# A nanobody against an IclR-family regulator

The binder covers a surface made mostly of loops on an IclR-family transcriptional regulator from Gammaproteobacteria. One part is rich in proline and carries an arginine, another displays neighbouring tyrosine and leucine side chains, and a third offers exposed backbone for hydrogen bonding.

Target sequence: MIDTTITIPKDQKQGISSLELGLKILEHIAEYGKPITLKALAELSEMSPSRLHKYLVSLVKLGYISQQSDSKYTLATSSLKIGISALRLIDPIQSAFLCAEKLHREYDRTITVAIWNGNYPLVIKWLDSSRSLNVNIRLGSQLSPFTSASGRIFLAFLPDQRRQEIVDEFFANPPALPRHMGQPLNKSEFMKLLEEIREEKVCRFMQDYLPDINVVSAPIFDVDNNISSIINLLGQTSDTPVEKGSIYEQAVLHACQTATQQLRGYS

Starting nanobody: QVQLQESGGGLVQAGGSLRLSCVASGRIDDGVEVVWFRQAPGKERKFVAAILSERTDYAESVKGRFTISRDNAKNTVHLQMNSLKPEDTAVYYCHSERAGLAPGYWGKGTQVTVSS

Folding the sequences together gives this model.
């Protein structure tokens, strides 16, 4: 006979419910984007105004929020201090690396992270798949701004003046033929393609790199909406579909969105 | 470090043929794109033909008359130019770049002159 006083633990961690709820209320205030009334906050928090008021008293007392002369609540000094401290600890590249490592574990495809070195994409992370690719990209590679997916995303999201300088210089004496769907692009067509990349926030190479290699790439943005880095996923055409809506496109977009949210203080 | 050397240029009458060669000091394999460009006096450099792996591409003005090919054993890319016209007169350059990587490399150019 098994003693029923031996509780079989539930497979969930136990926290402090009032702390979790208080922090969620603080998040609602932050996400609202302007001073908020007790009534509106009670609706967002799905609790009575009297119960909510108890939480607000504590948050005001600790300086996380303040109540204005019109009785609305907004974030205050303690929230600012914690946010500034968190910003000083954020490593933009570490966020990209963690998301790239997760993507690599889940999909077993070649994953790279690239940054802009001022003139070229520079590969700063290389995660090879168990399915060897016949490519020469590795840690430390400088990629072409025009014939790599990383390059096109950087060009699409660089400041307008810098993009124009690079594109004008390249097409004045083009050393290579950027392609789309296997066809060479002139300057006007290339610029139109960059606008599509800006709109979709993704670059897909099918027939545009090596014939048997697909690439999908997406940007990571910092708090100022500047491009921080790029995650690339590469695989053979036969087992790595990257067209719009494909599993691999969605996976890369999700990884980059997660990394971007981490840089912007969302969780 | 990679050096390219073009050869095979010269003077030819309209309707004639020339075969240009681009020899690389480094390895040319299926992952290297080689592109022929040409530049007429006072004009901008223009695309002529490209080869990457099994894929070839041609400017419309030379399609059907020019053929690009690769001999990996000799590290050489050829441009066979048939039915030459006076407007084909230019300095012809080859450029080599490993696909997706930078930088690429230029040859010094070879003169092709087609007399009428």

All structures and binding effects here come from computation, not measurement. Numbering runs sequentially along each chain rather than following an antibody scheme. Each trial modifies the working design, the best so far, and is compared with it. Residues belong to the binder unless marked as the target's.

## The binding loops and their partners

In the starting design, framework residues Phe37, Phe47 and Trp106 cover the target's Pro174, Pro175 and Leu177. Glu33 in CDR1 forms a salt bridge with target Arg179, while CDR3 runs along target Gln142 and Ser144.

The first trial puts glutamine in place of Arg55, methionine in place of Asp57, isoleucine in place of Ala99 and serine in place of Gly100. Predicted binding deteriorates sharply. Beforehand, Asp57 pairs with target Arg179, Arg55 hydrogen-bonds to the backbone of target Gln207, Ala99 touches target Tyr209, and Gly100 bonds backbone to backbone with target Ser144. The variant has no reliable pose. Methionine cannot form a salt bridge, but any of these substitutions could be responsible.

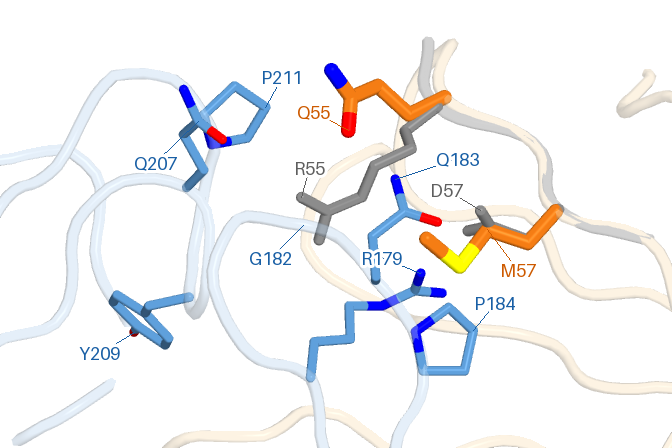
Gln55 and Met57, laid onto the earlier pose near target Arg179 and Gln207, with old side chains gray, new ones orange and target residues blue. Here and below, any dashes link polar atoms that lie close in one sampled model; a bond that most other predictions lack is treated as absent in the text.

Next come aspartate in place of Gly31, phenylalanine in place of Val35, alanine in place of Glu97 and isoleucine in place of Ala102. Predicted engagement of the target intensifies. Where glycine only grazed target Leu210, Asp31 rests against it and hydrogen-bonds to target Asn136. Phe35 reaches target Ala176, whereas valine had no steady partner. Ile102 keeps alanine's contact with target Tyr120 and backbone bond to target Gln142, and adds packing against that glutamine. Ala97 gives up only marginal contacts, and Leu101 leaves target Asn136. Fuller packing and the new hydrogen bond plausibly contribute, and this variant becomes the working design.

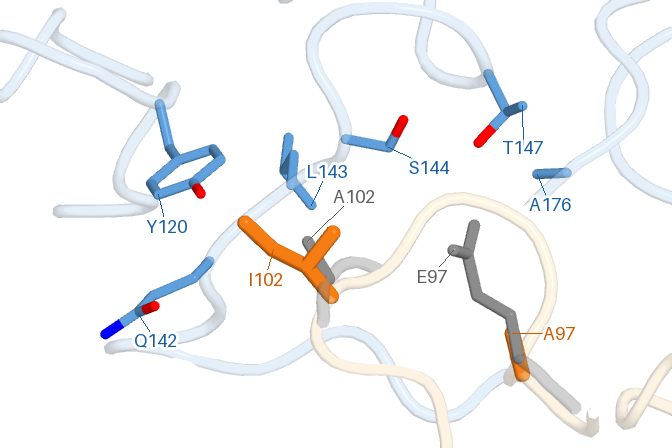
Ile102 and Ala97 with target Tyr120, Gln142, Ser144 and Ala176.

## Around the target's Tyr209 and Leu210

Provided glutamate stands in place of Asp57 and methionine in place of Ala99, the binder's hold is expected to loosen greatly. In the working design, Asp57 meets target Leu177 and Arg179, and Ala99 lies against target Tyr209 and Leu210. Both substitutions lengthen a side chain while keeping its character, yet no dependable pose emerges to show what changes.

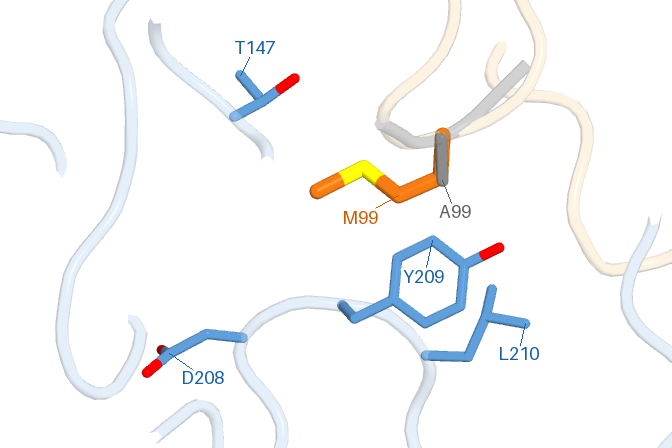
Methionine in place of Ala99, beside target Tyr209 and Leu210.

If we introduce glycine in place of Glu54 and methionine in place of Ala99, we see much looser predicted binding. Neither residue at 54 holds a steady target contact, and Met99 touches the same residues as alanine. The contacts do not explain the loss, although glycine might make CDR2 more flexible.

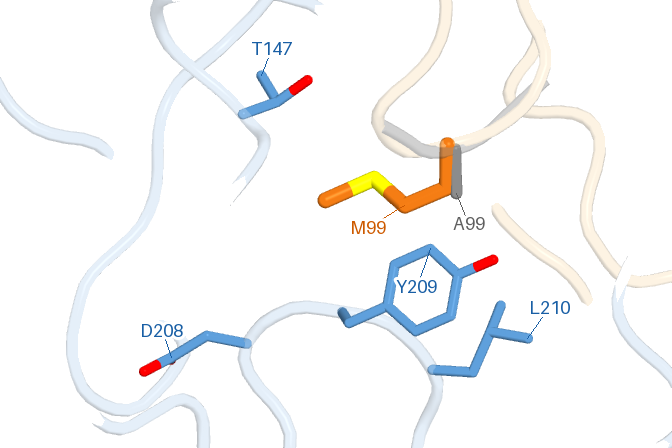
Met99 with target Thr147, Asp208, Tyr209 and Leu210.

The expected effect on affinity of asparagine in place of Arg98 and lysine in place of Ala99 is strongly detrimental. Arg98 had rested on target Asn136, and the variant cannot be placed with confidence. A charge beside the target's Tyr209 and Leu210 may be costly, as may shortening residue 98.

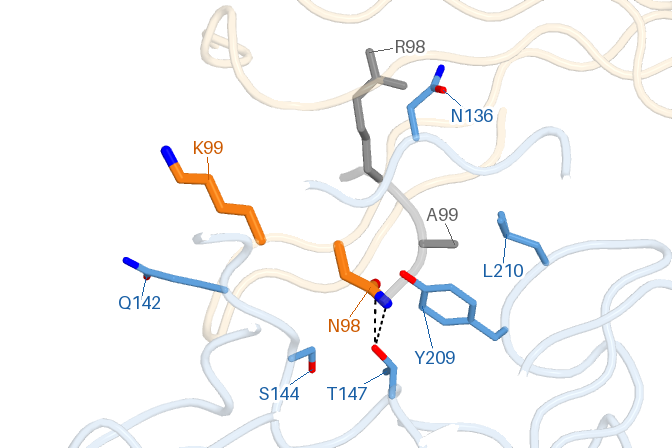
Asn98 and Lys99 near target Asn136, Tyr209 and Leu210.

With isoleucine in place of Leu52 and serine in place of Ala99, the binder is predicted to bind less strongly. Ile52 still touches target Leu210, while Ser99 keeps alanine's partners and adds a hydrogen bond to the backbone of target Tyr209. That bond may not repay the cost of taking a hydroxyl out of water, or isoleucine's branching may fit less well.

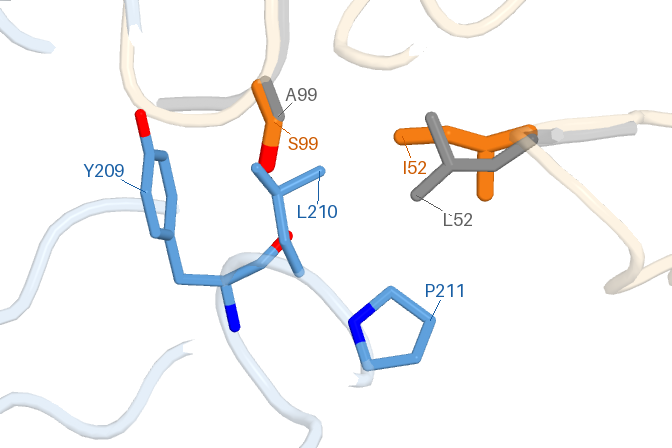
Ser99 and Ile52 beside target Tyr209, Leu210 and Pro211.

## Across the centre and edges of the interface

Modelled binding deteriorates severely with leucine in place of Phe35, glutamine in place of Leu52, leucine in place of Arg55 and arginine in place of Gly100. No trustworthy pose remains. The substitutions shrink the side chain against target Ala176, make the partner of target Leu210 polar, remove a hydrogen-bond donor near target Gln207 and add bulk beside target Ser144. Their effects cannot be separated.

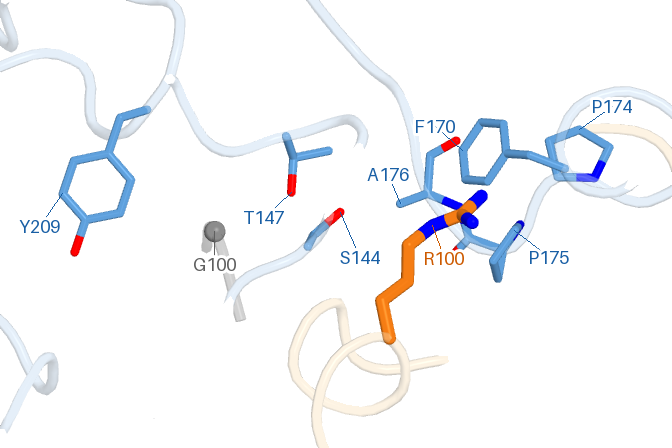
Arg100 laid onto the earlier pose, near target Ser144, Thr147 and Pro175.

For the variant with leucine in place of Arg55 and isoleucine in place of His95, predicted engagement wanes markedly. Its pose is uncertain. His95 only brushes target Pro175 in the working design. Arg55 sits near a like charge, target Arg179, but also lies against it and bonds to target Gln207, so it may give more than the repulsion costs.

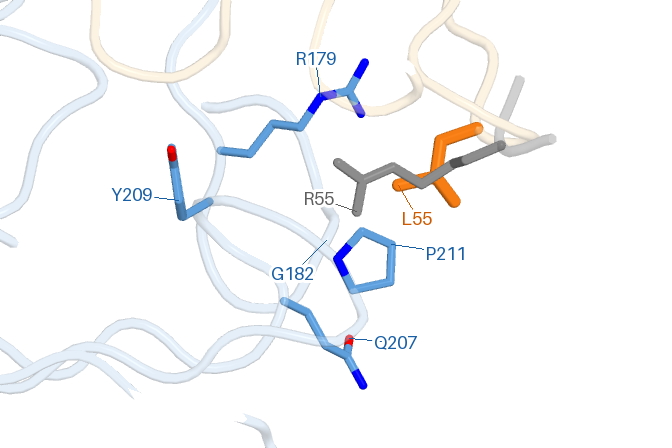
Leucine in place of Arg55, near target Arg179 and Gln207.

Given tyrosine in place of Asp31, phenylalanine in place of Leu52, glycine in place of Arg98 and valine in place of Ile102, the modelled hold loosens greatly. Without a credible pose, we can only reason from the old contacts. Two aromatic rings might crowd target Leu210, while the smaller residues offer less to target Asn136 and Tyr120.

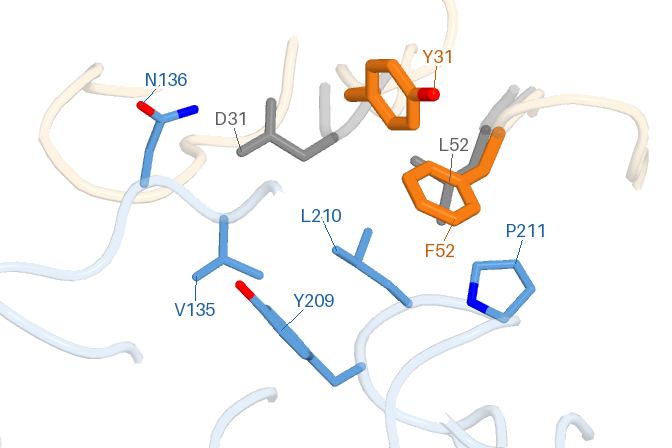
Tyr31 and Phe52 laid onto the earlier pose, near target Asn136 and Leu210.

## CDR3 along the target's Gln142 to Thr147

If we restore glycine in place of Asp31 and alanine in place of Ile102, predicted binding becomes far looser. The pose is no longer well defined. Since Phe35 and Ala97 remain, we can infer that Asp31 at target Asn136, Ile102 at target Tyr120 and Gln142, or both, matter in this design.

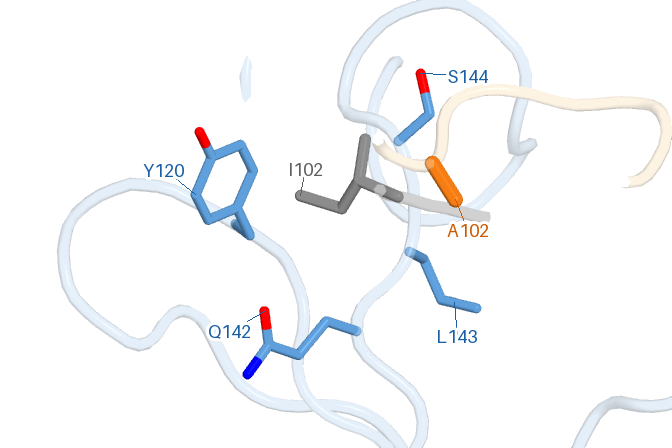
Ala102 laid onto the earlier pose, beside target Tyr120 and Gln142.

The predicted effect of alanine in place of Gly100 and serine in place of Ile102 is heavily detrimental to affinity. Both original residues bond to the target's backbone, and the variant finds no convincing pose. Glycine may allow a loop shape that alanine resists, and serine lacks isoleucine's nonpolar surface.

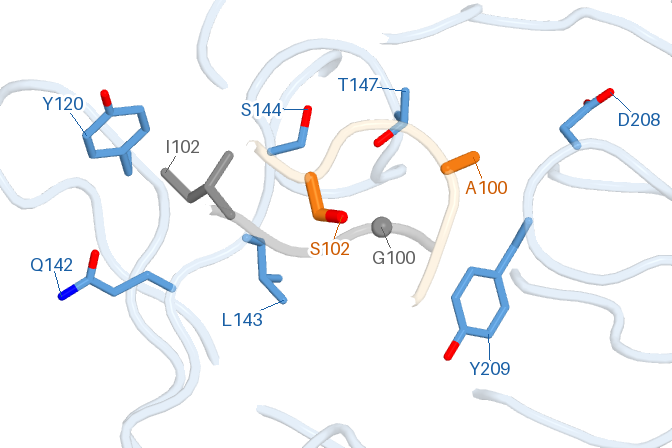
Ala100 and Ser102 laid onto the earlier pose, near target Tyr120, Gln142 and Ser144.

If the binder takes methionine in place of Ala99 and glutamate in place of Pro103, it is predicted to bind more strongly. Met99 keeps target Tyr209 and Leu210 as partners, and neither residue at 103 makes steady contact, so the contacts leave the gain unexplained. Methionine also appeared in two much weaker variants, which suggests that its companion matters. Removing proline may let CDR3 settle differently. Both substitutions enter the working design.

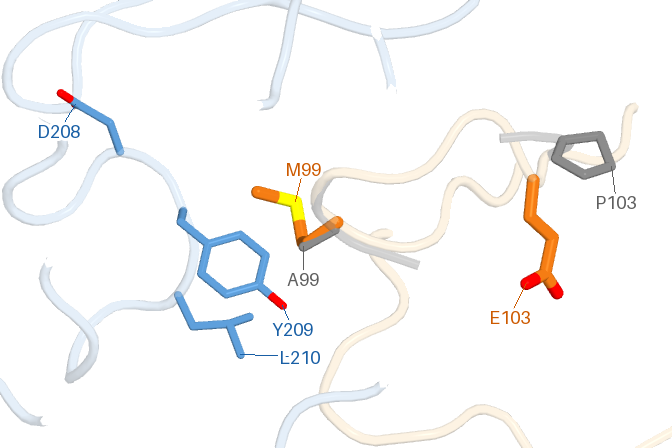
The variant with Met99 and Glu103, shown with target Asp208, Tyr209 and Leu210.

Computed binding deteriorates steeply after we put lysine in place of Ala50, tyrosine in place of Arg55, tyrosine in place of Ala97 and threonine in place of Gly100. The variant has no dependable pose. The alanines had only skimmed target Arg179 and Pro175, so lysine could bring repulsion and tyrosine crowding. Threonine might disturb the backbone bonds that Gly100 now makes to target Ser144 and Thr147.

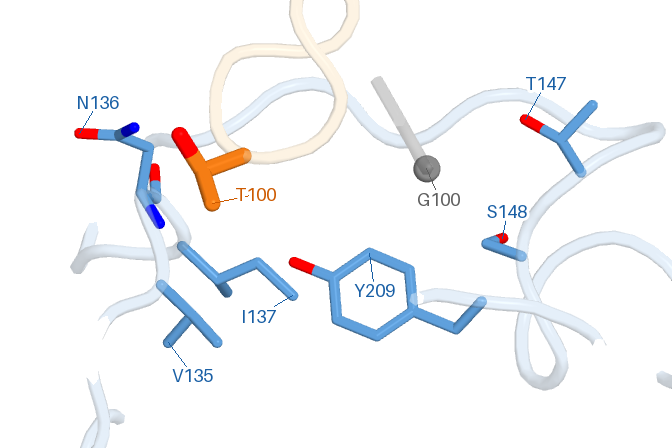
Thr100 laid onto the earlier pose, near target Ile137, Thr147 and Ser148.

## The proline-rich loop and the neighbouring CDR3 site

With tryptophan in place of Phe35 and leucine in place of Gly100, predicted engagement wanes drastically. Phe35 covers target Ala176 and Leu177 in the working design, and the variant cannot be reliably positioned. Either the larger ring or the new side chain at 100 could disrupt the fit.

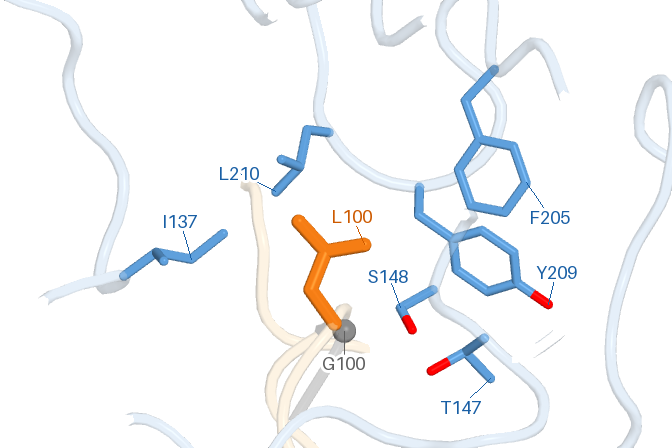
Leucine in place of Gly100, among target Ile137, Phe205 and Tyr209.

Provided isoleucine stands in place of Thr56 and glutamate in place of Asp57, the hold is expected to tighten. Glu57 preserves the salt bridge to target Arg179 and also reaches target Leu177 and Pro184, while position 56 stays without a steady partner. The longer acid may suit this site, though it accompanied a large loss earlier and is never tested alone. The working design takes both substitutions.

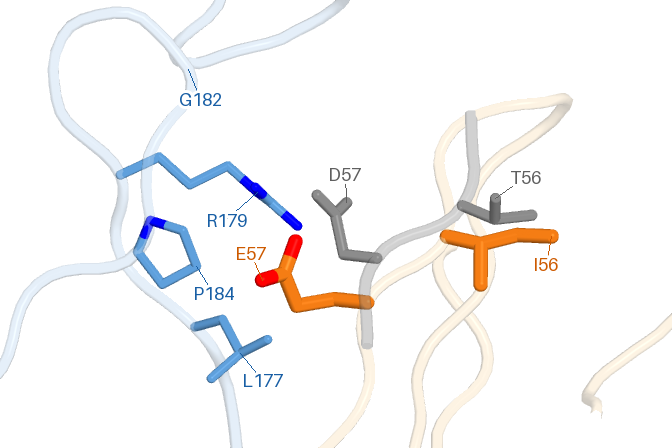
The variant with Glu57 and Ile56, shown with target Leu177, Arg179 and Pro184.

If we introduce glutamate in place of Arg98, alanine in place of Met99, phenylalanine in place of Gly100 and valine in place of Ile102, we see far looser predicted binding. Phe100 keeps the bond to target Ser144 and touches target Ile137, Ser148, Phe205, Tyr209 and Leu210. Glu98 hydrogen-bonds to target Asn136, Val102 retains isoleucine's partners, and CDR2 gains contacts. However, position 100 loses its bond to target Thr147, and Ala99 leaves target Tyr209. Packing also disappears between Leu101 and target Leu143, Glu57 and target Leu177, and Arg55 and target Arg179. The ring appears to find room, perhaps by shifting the rest of the interface.

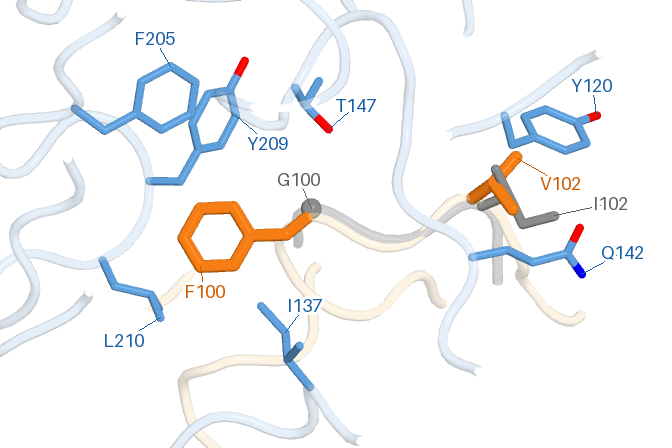
Phe100 and Val102 with target Tyr120, Ile137, Phe205 and Tyr209.

The modelled effect on affinity of leucine in place of Phe35, glutamine in place of Arg98, leucine in place of Gly100 and asparagine in place of Ile102 is severely detrimental. No secure pose is found. Reduced packing at target Ala176 and Asn136, a disturbed backbone at 100 and a polar group beside target Tyr120 are all possible causes.

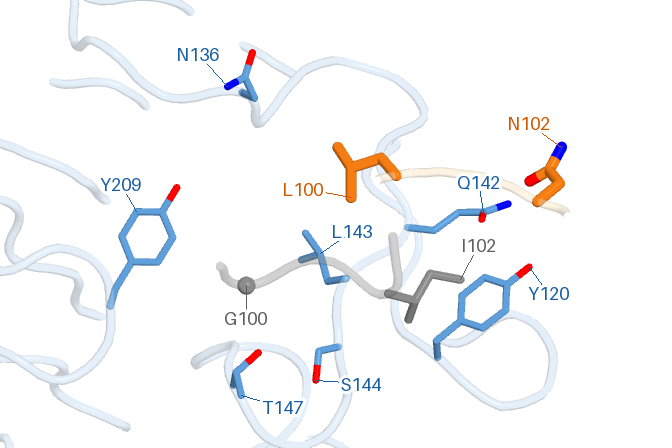
Leu100 and Asn102 laid onto the earlier pose, near target Tyr120, Gln142 and Ser144.

## What this surface wants

The best design carries Asp31, Phe35, Ile56, Glu57, Ala97, Met99, Ile102 and Glu103. It has a confidently modelled interface and is predicted to bind far better than the starting nanobody.

Final sequence: QVQLQESGGGLVQAGGSLRLSCVASGRIDDDVEVFWFRQAPGKERKFVAAILSERIEYAESVKGRFTISRDNAKNTVHLQMNSLKPEDTAVYYCHSARMGLIEGYWGKGTQVTVSS

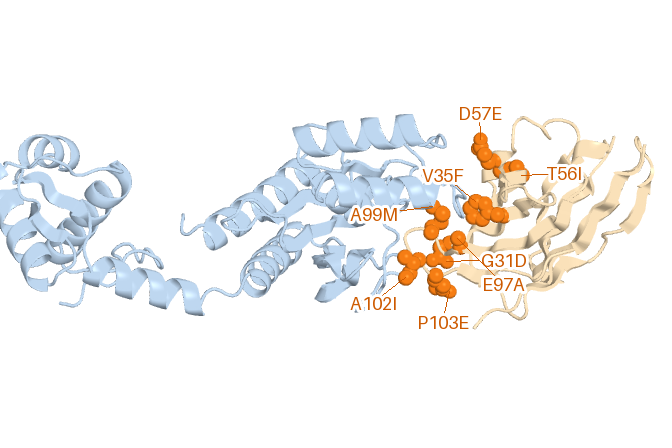
The final complex, with the target pale blue, the binder pale orange and side chains that differ from the start as orange spheres.

The predictions favor aromatic cover for the target's Pro174 to Leu177, supplied by Phe35, Phe37, Phe47 and Trp106, with His95 bonding to the backbone there. They favor acids at 33 and 57 facing target Arg179, and nonpolar side chains at 52 and 99 against the target's Tyr209–Leu210 patch. Target Asn136 is served by Asp31 and Arg98. In CDR3, Gly100 and Ile102 secure backbone bonds to target Ser144 and Gln142, while the isoleucine also covers target Tyr120.

The predictions disfavor replacing Gly100, Arg55 or Arg98, shrinking Ile102, resizing Phe35, and putting polar groups at 52 or 99. Each of these was tried only alongside other substitutions, so they are cautions drawn from combinations, and added contacts alone do not guarantee better predicted binding.